# Tuning a nanobody against a Streptomyces DUF5753 protein

The target was a DUF5753 domain-containing protein from Streptomyces, possibly just one domain of it. Its binding site combined a helical face, part greasy and part polar, with a neighboring strand and its flanking loops.

Target sequence: MELEAQARLIEEYAGQIVPGLVQTEDYARALFEKFDPKATLNEIEELVTARMSRQALLSADPPPDVSLILDEAVLQRSFGGPAVMRAQLARLVDLTLTPTTVVQVLPFEHGGTCFGRGNADVDDPRKGRSSGL

Starting nanobody: QVQLQESGGGLVQAGGSLRLTCALSERIDNLFAVGWFRQPPGKEREFVASLFWYVDITHYTDSVKGRFTISRDNAENTLYLQMNSLKTEDTAVYYCAAISLGSPLRRNDYDYWGQGTQVTVSS

Folding the sequences together gives this model.
């Protein structure tokens, strides 16, 4: 049931891929194609459409407060090639320009590693850490 | 602890150009974002331009888009603001600012600030 008097807070952590709530269409398509290689083109487009439809949450009245915590690996894993990735990262930056969104990036030296800069989080996004497929 | 030092301000005629320089004590690629803000006379400080180092994504406030260009030189640890087609309303103290990788990124909530450099555009 609807809770109109209550502000909503959306908090997401992502270790490997951009959270689905803030994915661009082309980024989402690239992910579905990579992680579901047996899907037909029509099935991929249905998944993309469903992913984009869920993002209507961000346009609620009042809009939710959004807090995204991303491992640095999320910024470095490229899906769909350089242009798709650049557009996806630009979307994340655009979101930080709103008063209700904060993005925090956990550097490799603070993430799941004990070593200096450059080490990736060793968790495999395909083995049960929900990356949103 | 990032220290920032602006330079390159001065007096310029409307329609002219000026390049601001910001020297940083930290490598730019160790930062999440760097940017330029300005404070016009008698007004609050306002956003001008930002650069997110990872993929050189830039943002500009609408009033400067197409006229100003933010850029960087990693070898010199330097951030630039090229200001073309200057207008009298661009008169302000200009500040460079930075936010460390790992800090929460919120609109206009930068961690480190320079001392500012005056830009005066005469008609």
């Amino acid at each position: 049931m609807e809770l109109e008097a209550q502000a909503r807070l959306i908090e997401e952590y992502a270790g490997q891929i951009v959270p689905g709530l803030v994915q661009t269409e082309d980024y989402a398509r690239a992910l579905f194609e990579k992680f579901d290689p047996k899907a037909t083109l029509n099935e991929i487009e249905e998944l993309v459409t469903a992913r984009m439809s869920r993002q209507a949450l961000l346009s609620a009245d009042p809009p939710p407060d959004v807090s995204l915590i991303l491992d640095e690996a999320v910024l470095q894993r490229s899906f769909g090639g350089p242009a798709v990735m650049r557009a996806q990262l630009a979307r994340l930056v655009d979101l930080t320009l709103t008063p209700t969104t904060v993005v925090q990036v956990l550097p490799f030296e603070h993430g799941g590693t004990c070593f200096g800069r450059g080490n990736a989080d060793v968790d495999d996004p395909r083995k049960g850490r929900s990356s949103g497929l | 602890q990032v220290q920032l030092q602006e330079s390159g301000g001065g007096l310029v005629q409307a329609g002219g150009s000026l390049r601001l320089t910001c020297a940083l004590s930290e490598r730019i690629d160790n930062l999440f974002a760097v940017g330029w803000f300005r404070q016009p006379p008698g007004k609050e400080r306002e956003f001008v331009a930002s650069l997110f180092w990872y993929v050189d994504i830039t943002h500009y406030t609408d009033s400067v888009k197409g006229r100003f260009t933010i850029s960087r030189d990693n070898a010199e640890n330097t951030l630039y603001l090229q200001m073309n087609s200057l207008k009298t309303e661009d008169t302000a103290v200009y500040y460079c600012a930075a936010i460390s990788l790992g800090s929460p990124l919120r609109r206009n909530d930068y961690d480190y600030w320079g001392q500012g450099t005056q830009v005066t555009v005469s008609s």

Residues are numbered sequentially along each chain, not by an antibody scheme. Initially, the binder's CDR2 loop lay against the helices around target L89 and V93, while CDR3 paired backbone to backbone with target V103 and V105. Every structure and binding outcome here was computed rather than measured.

## 1. D29→L + F52→Y

In CDR1, D29 had no steady target contact, while F52 in CDR2 rested on target V93. The mutant underperformed the starting design in silico and had no reliable pose. Tyrosine's hydroxyl may have suited that greasy spot poorly, though either mutation could have been responsible.

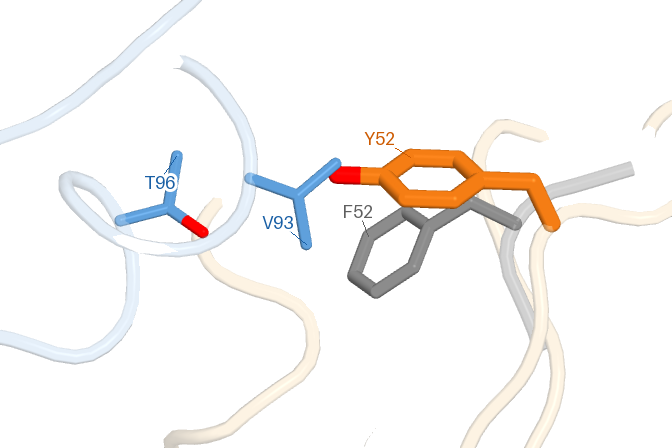
F52→Y overlaid on the earlier pose near target V93 and T96, with the old side chain gray, the new one orange and target residues blue. Throughout, dashed lines are the polar contacts of just the one model drawn; the description keeps to bonds found in a majority of the models.

## 2. S103→L + P104→I

In CDR3, S103 grazed target V103 and Q104, and P104 leaned on that same glutamine. The pair was predicted to impair binding, and no dependable complex emerged. Losing proline's rigidity may have loosened the strand-pairing segment.

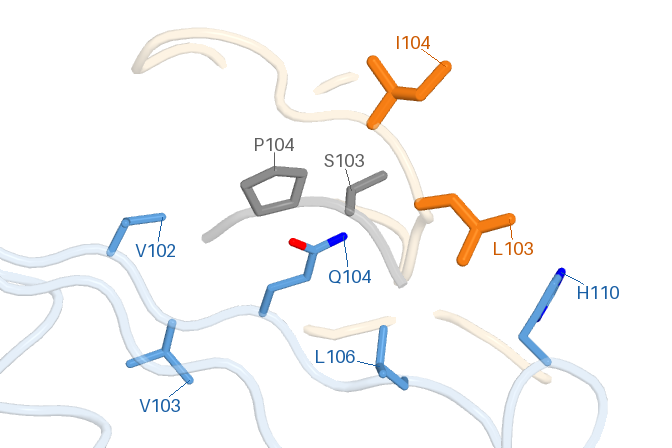
S103→L + P104→I overlaid on the earlier pose near target V102, V103 and Q104.

## 3. F32→L + Y54→I

F32 in CDR1 touched target V105. Y54 in CDR2 lay against target L75, Q76 and L89 and hydrogen-bonded to the L75 backbone. This mutant far outperformed the start in silico and became the current lead.

L32 still touched target V105, while I54 gave up the hydrogen bond and settled against target E72 and Q76. Smaller aliphatic side chains may have seated more easily than rings, but neither mutation was tested alone.

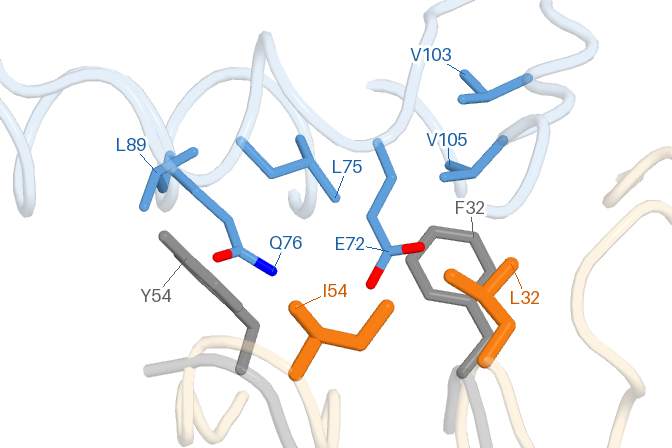
F32→L + Y54→I with target E72, L75, Q76, L89 and V105.

## 4. I57→Y + G102→S

I57 in CDR2 covered target L89 and V93, and the backbone of G102 in CDR3 hydrogen-bonded to target Q104 and V105. The mutations were predicted to diminish binding sharply. No convincing pose remained: tyrosine may have crowded the helix, or serine may have disturbed the backbone pairing.

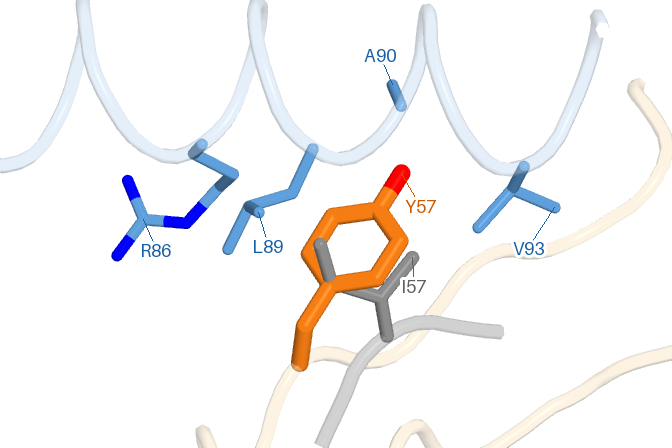
I57→Y with target R86, L89, A90 and V93.

## 5. I99→T

I99 in CDR3 made no lasting contact with the target. Threonine there underperformed badly in silico, leaving the pose uncertain. Interface contacts did not explain this; perhaps isoleucine supported the loop from within.

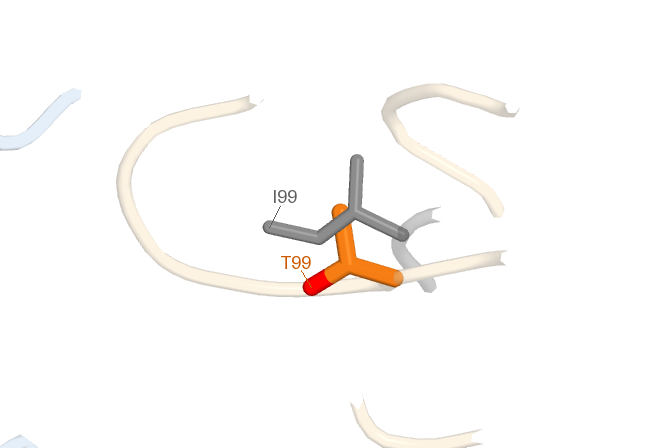
I99→T, with no target residue close enough to draw.

## 6. L101→F

L101 in CDR3 nestled against target V105 and P107. Phenylalanine was predicted to impair binding severely, and the binder could not be placed reliably. The ring may have been hard to accommodate in this version of the interface.

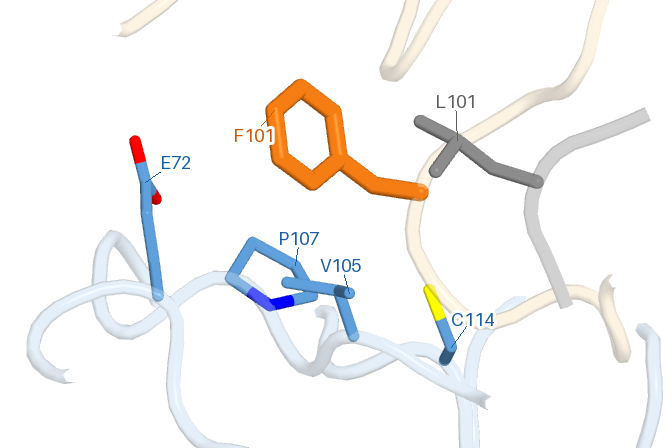
L101→F with target E72, V105, P107 and C114.

## 7. L101→F + L105→I

Binder L101 touched target V105 and P107. Further along CDR3, L105 touched target T96 and paired with the target's V103 backbone. In silico, the mutant underperformed the current lead by a wide margin.

Both positions kept their partners, with F101 also reaching target E72 and I105 pressing on target V103. Binder P104 gained target Q104, while binder H59 lost target L97. These contacts offered no clear explanation for so large a drop.

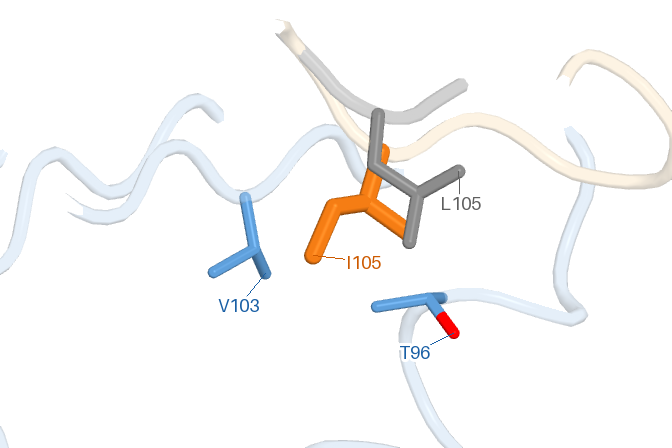
L105→I with target T96 and V103.

## 8. F52→L + L105→V

Binder F52 sat on target V93, while binder L105 met target T96 and the V103 backbone. Together, the mutations were predicted to boost binding, and both were carried forward.

L52 now touched target L89, and the new valine kept its backbone bond while resting on target T96 and V103. Binder H59 shifted from target L97 to A90 and D94, and binder V55 from target L89 to Q76. Trimming bulk plausibly let CDR2 resettle on the helices.

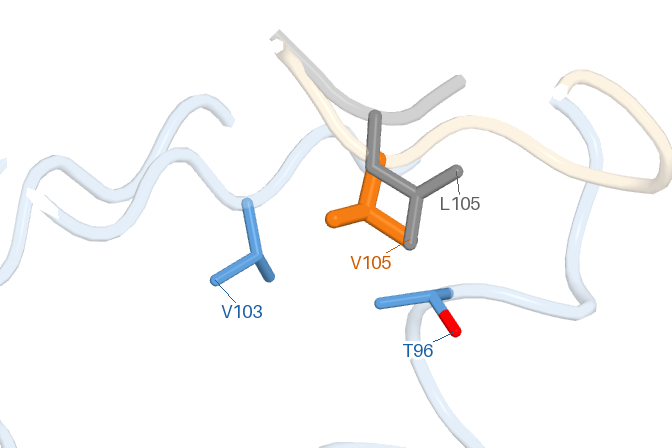
L105→V with target T96 and V103.

## 9. S100→D + V105→I

S100 in CDR3 had no steady partner, whereas binder V105 contacted target T96 and V103. This combination was predicted to diminish binding greatly.

D100 found no partner either, and I105 kept its backbone bond to target V103 but lost the packing there. Binder H59 also stopped packing against target D94, and binder L101 against target E72. Added negative charge may have been unwelcome at a site bearing those acids.

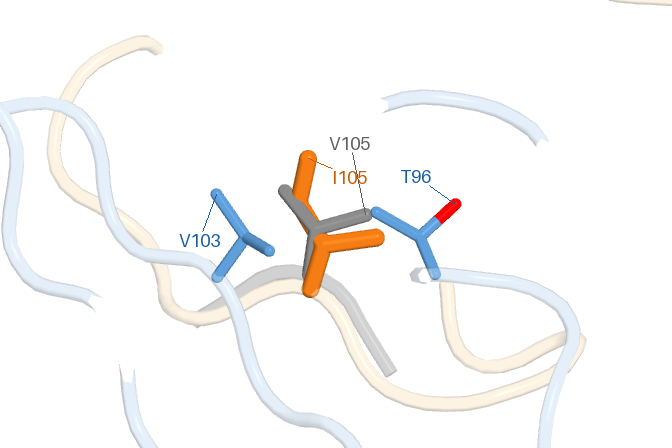
V105→I with target T96 and V103.

## 10. V105→I

Binder V105, lying against target T96 and V103, was now changed alone. The mutant underperformed in silico, though less than the preceding pair, suggesting that S100→D had carried its own cost.

I105 again held the backbone bond without packing against target V103, and binder R107 slipped off target L97 and T98. The extra carbon may have nudged the loop.

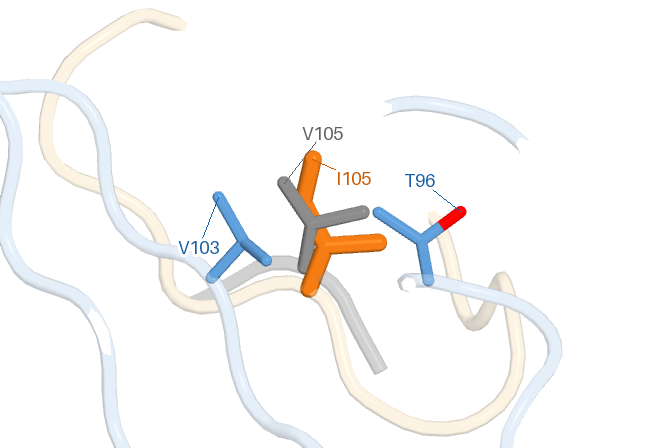
V105→I beside target T96 and V103.

## 11. P104→Y + V105→N

Binder P104 only brushed target V102, V103 and Q104, while binder V105 fitted against target T96 and V103. Replacing both was predicted to impair binding heavily, with no trustworthy pose. The loop had lost a rigid residue and a hydrophobic one, and either could have mattered.

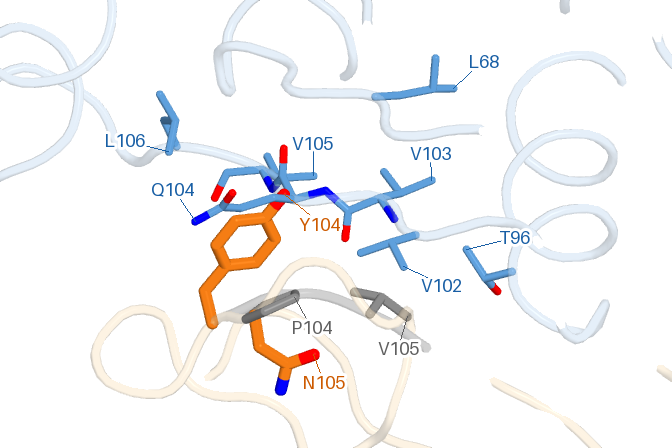
P104→Y + V105→N overlaid on the earlier pose near target T96, V102, V103 and Q104.

## 12. S50→K + S103→G

S50 in CDR2 skimmed target V93, and S103 in CDR3 lightly touched target V103 and Q104. The mutant strongly underperformed in silico, and its placement was unresolved. Lysine may have pushed charge into a greasy patch, or glycine may have made CDR3 too flexible.

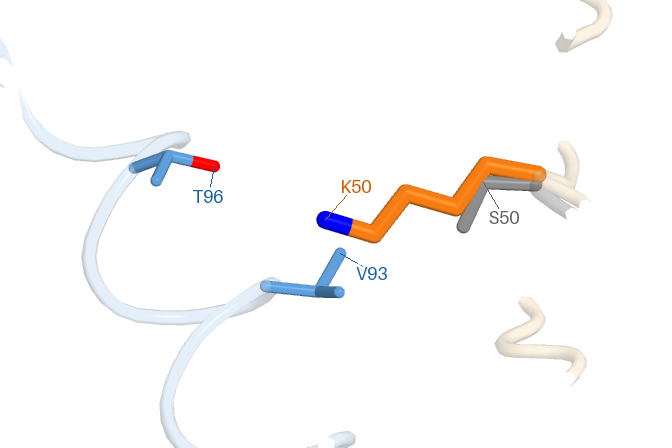
S50→K overlaid on the earlier pose near target V93 and T96.

## 13. N108→G

N108 in CDR3 had no stable contact with the target. Glycine was predicted to improve binding, making this mutant the current lead.

G108 formed a backbone-to-backbone hydrogen bond with target T96. Binder R107 traded its packing against target L97 and T98 for a backbone bond to T98, and binder R106 reached target P99. Glycine's conformational freedom probably let the two main chains align.

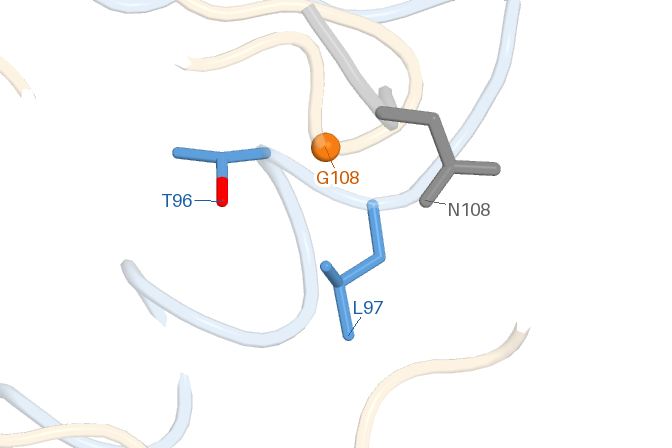
N108→G with target T96 and L97.

## 14. L101→F + V105→I

In the current lead, L101 touched target E72, V105 and P107, and binder V105 met target T96 and the V103 backbone. The mutant roughly matched that lead in silico and was not kept.

Both new residues retained those contacts. Binder I54 gained target Q76, while binder L52 and V55 lost target V93 and L75, respectively. The cost of these side chains apparently depended on their surroundings.

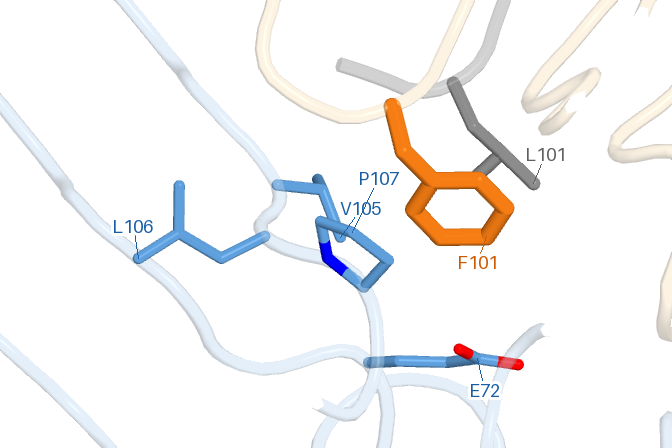
L101→F with target E72, V105, L106 and P107.

## 15. L52→F + L101→F

Binder L52 bridged target L89 and V93, and binder L101 lay among target E72, V105 and P107. Installing both rings was predicted to diminish binding steeply. With no credible pose to inspect, crowding was only a possible cause.

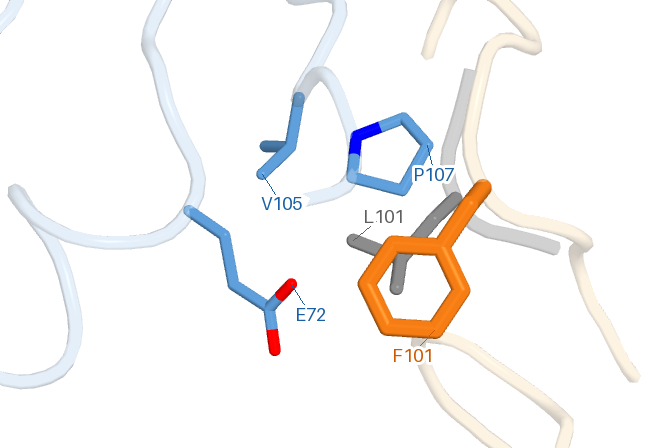
L101→F overlaid on the earlier pose near target E72, V105 and P107.

## 16. L52→F

This mutation alone returned binder L52, which touched target L89 and V93, to its starting identity. It underperformed markedly in silico.

The pose shifted, and F52 touched only target V93. Binder V55 and I57 picked up target L89, but framework residue F47 lost target V93 and binder H59 lost target A90. The ring seemed to displace its neighbors, supporting leucine as the better fit here.

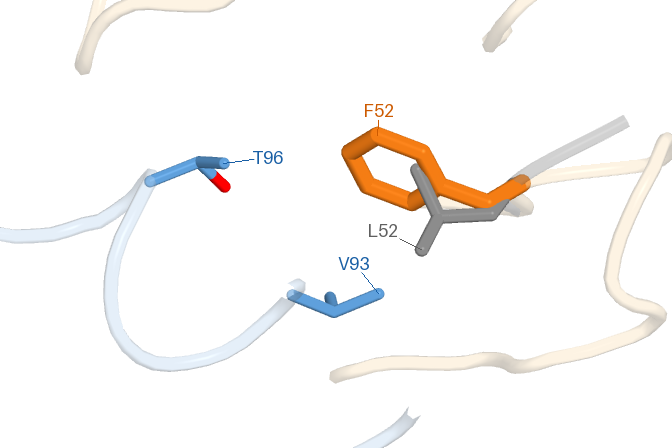
L52→F near target V93 and T96, with the old binder overlaid on the new pose.

## 17. L101→F + D111→S

Binder L101 contacted target E72, V105 and P107, while D111, late in CDR3, had no regular target partner. The pair was predicted to impair binding drastically and gave no well-defined complex. Either the ring's bulk or the loss of a loop-shaping aspartate might have been responsible.

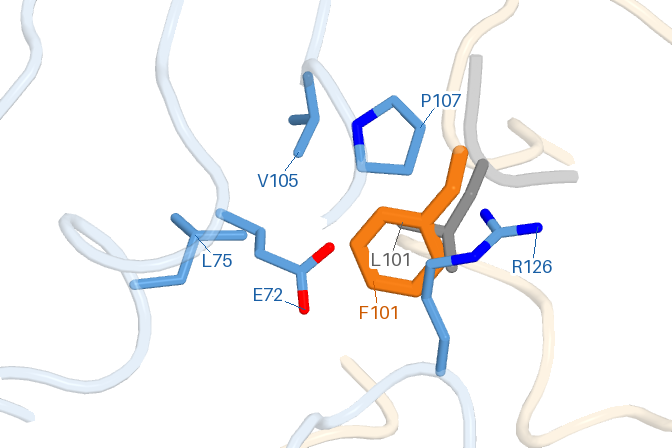
L101→F with target E72, L75, V105 and P107.

## What this target wants from a binder

The best design was mutant 13, carrying F32→L + F52→L + Y54→I + L105→V + N108→G. It far outperformed the start in silico, with a confidently predicted interface.

Final nanobody: QVQLQESGGGLVQAGGSLRLTCALSERIDNLLAVGWFRQPPGKEREFVASLLWIVDITHYTDSVKGRFTISRDNAENTLYLQMNSLKTEDTAVYYCAAISLGSPVRRGDYDYWGQGTQVTVSS

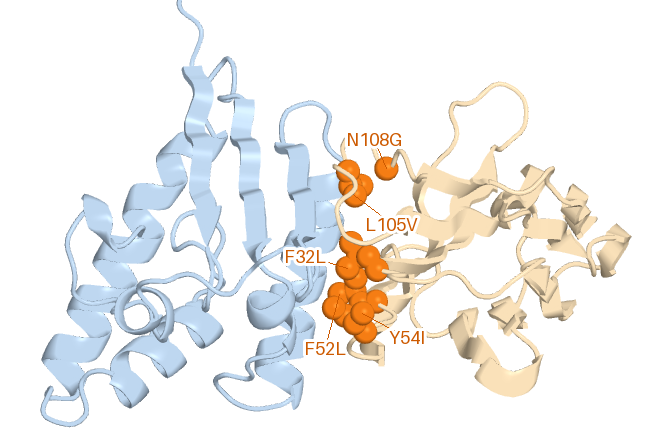
The final complex, with the target pale blue, the binder pale orange and side chains that differ from the start as orange spheres.

On the helices, the predictions favored compact hydrophobic side chains: binder L52 against target L89 and V93, and binder I54 and V55 around target L75. Binder F47 covered target V93 and L97, binder I57 met target R86, and binder H59 hydrogen-bonded to target D94.

Along the strand and its adjoining loop, they favored backbone hydrogen bonds from binder G102, V105, R107 and G108, with valine preferred at 105 and glycine at 108. Binder L32 and L101 supplied hydrophobic cover for target V105, while binder R106 lay along target P99, T101 and V102.

In the binder, the predictions argued against phenylalanine at 52, threonine at 99 and aspartate at 100, even though the latter two positions lacked steady target contacts. Mutants carrying F101 or I105 at best broke even, and both that replaced P104 underperformed, although each had a second mutation. Overall, the models favored modest aliphatic packing and a CDR3 backbone able to follow the target's own.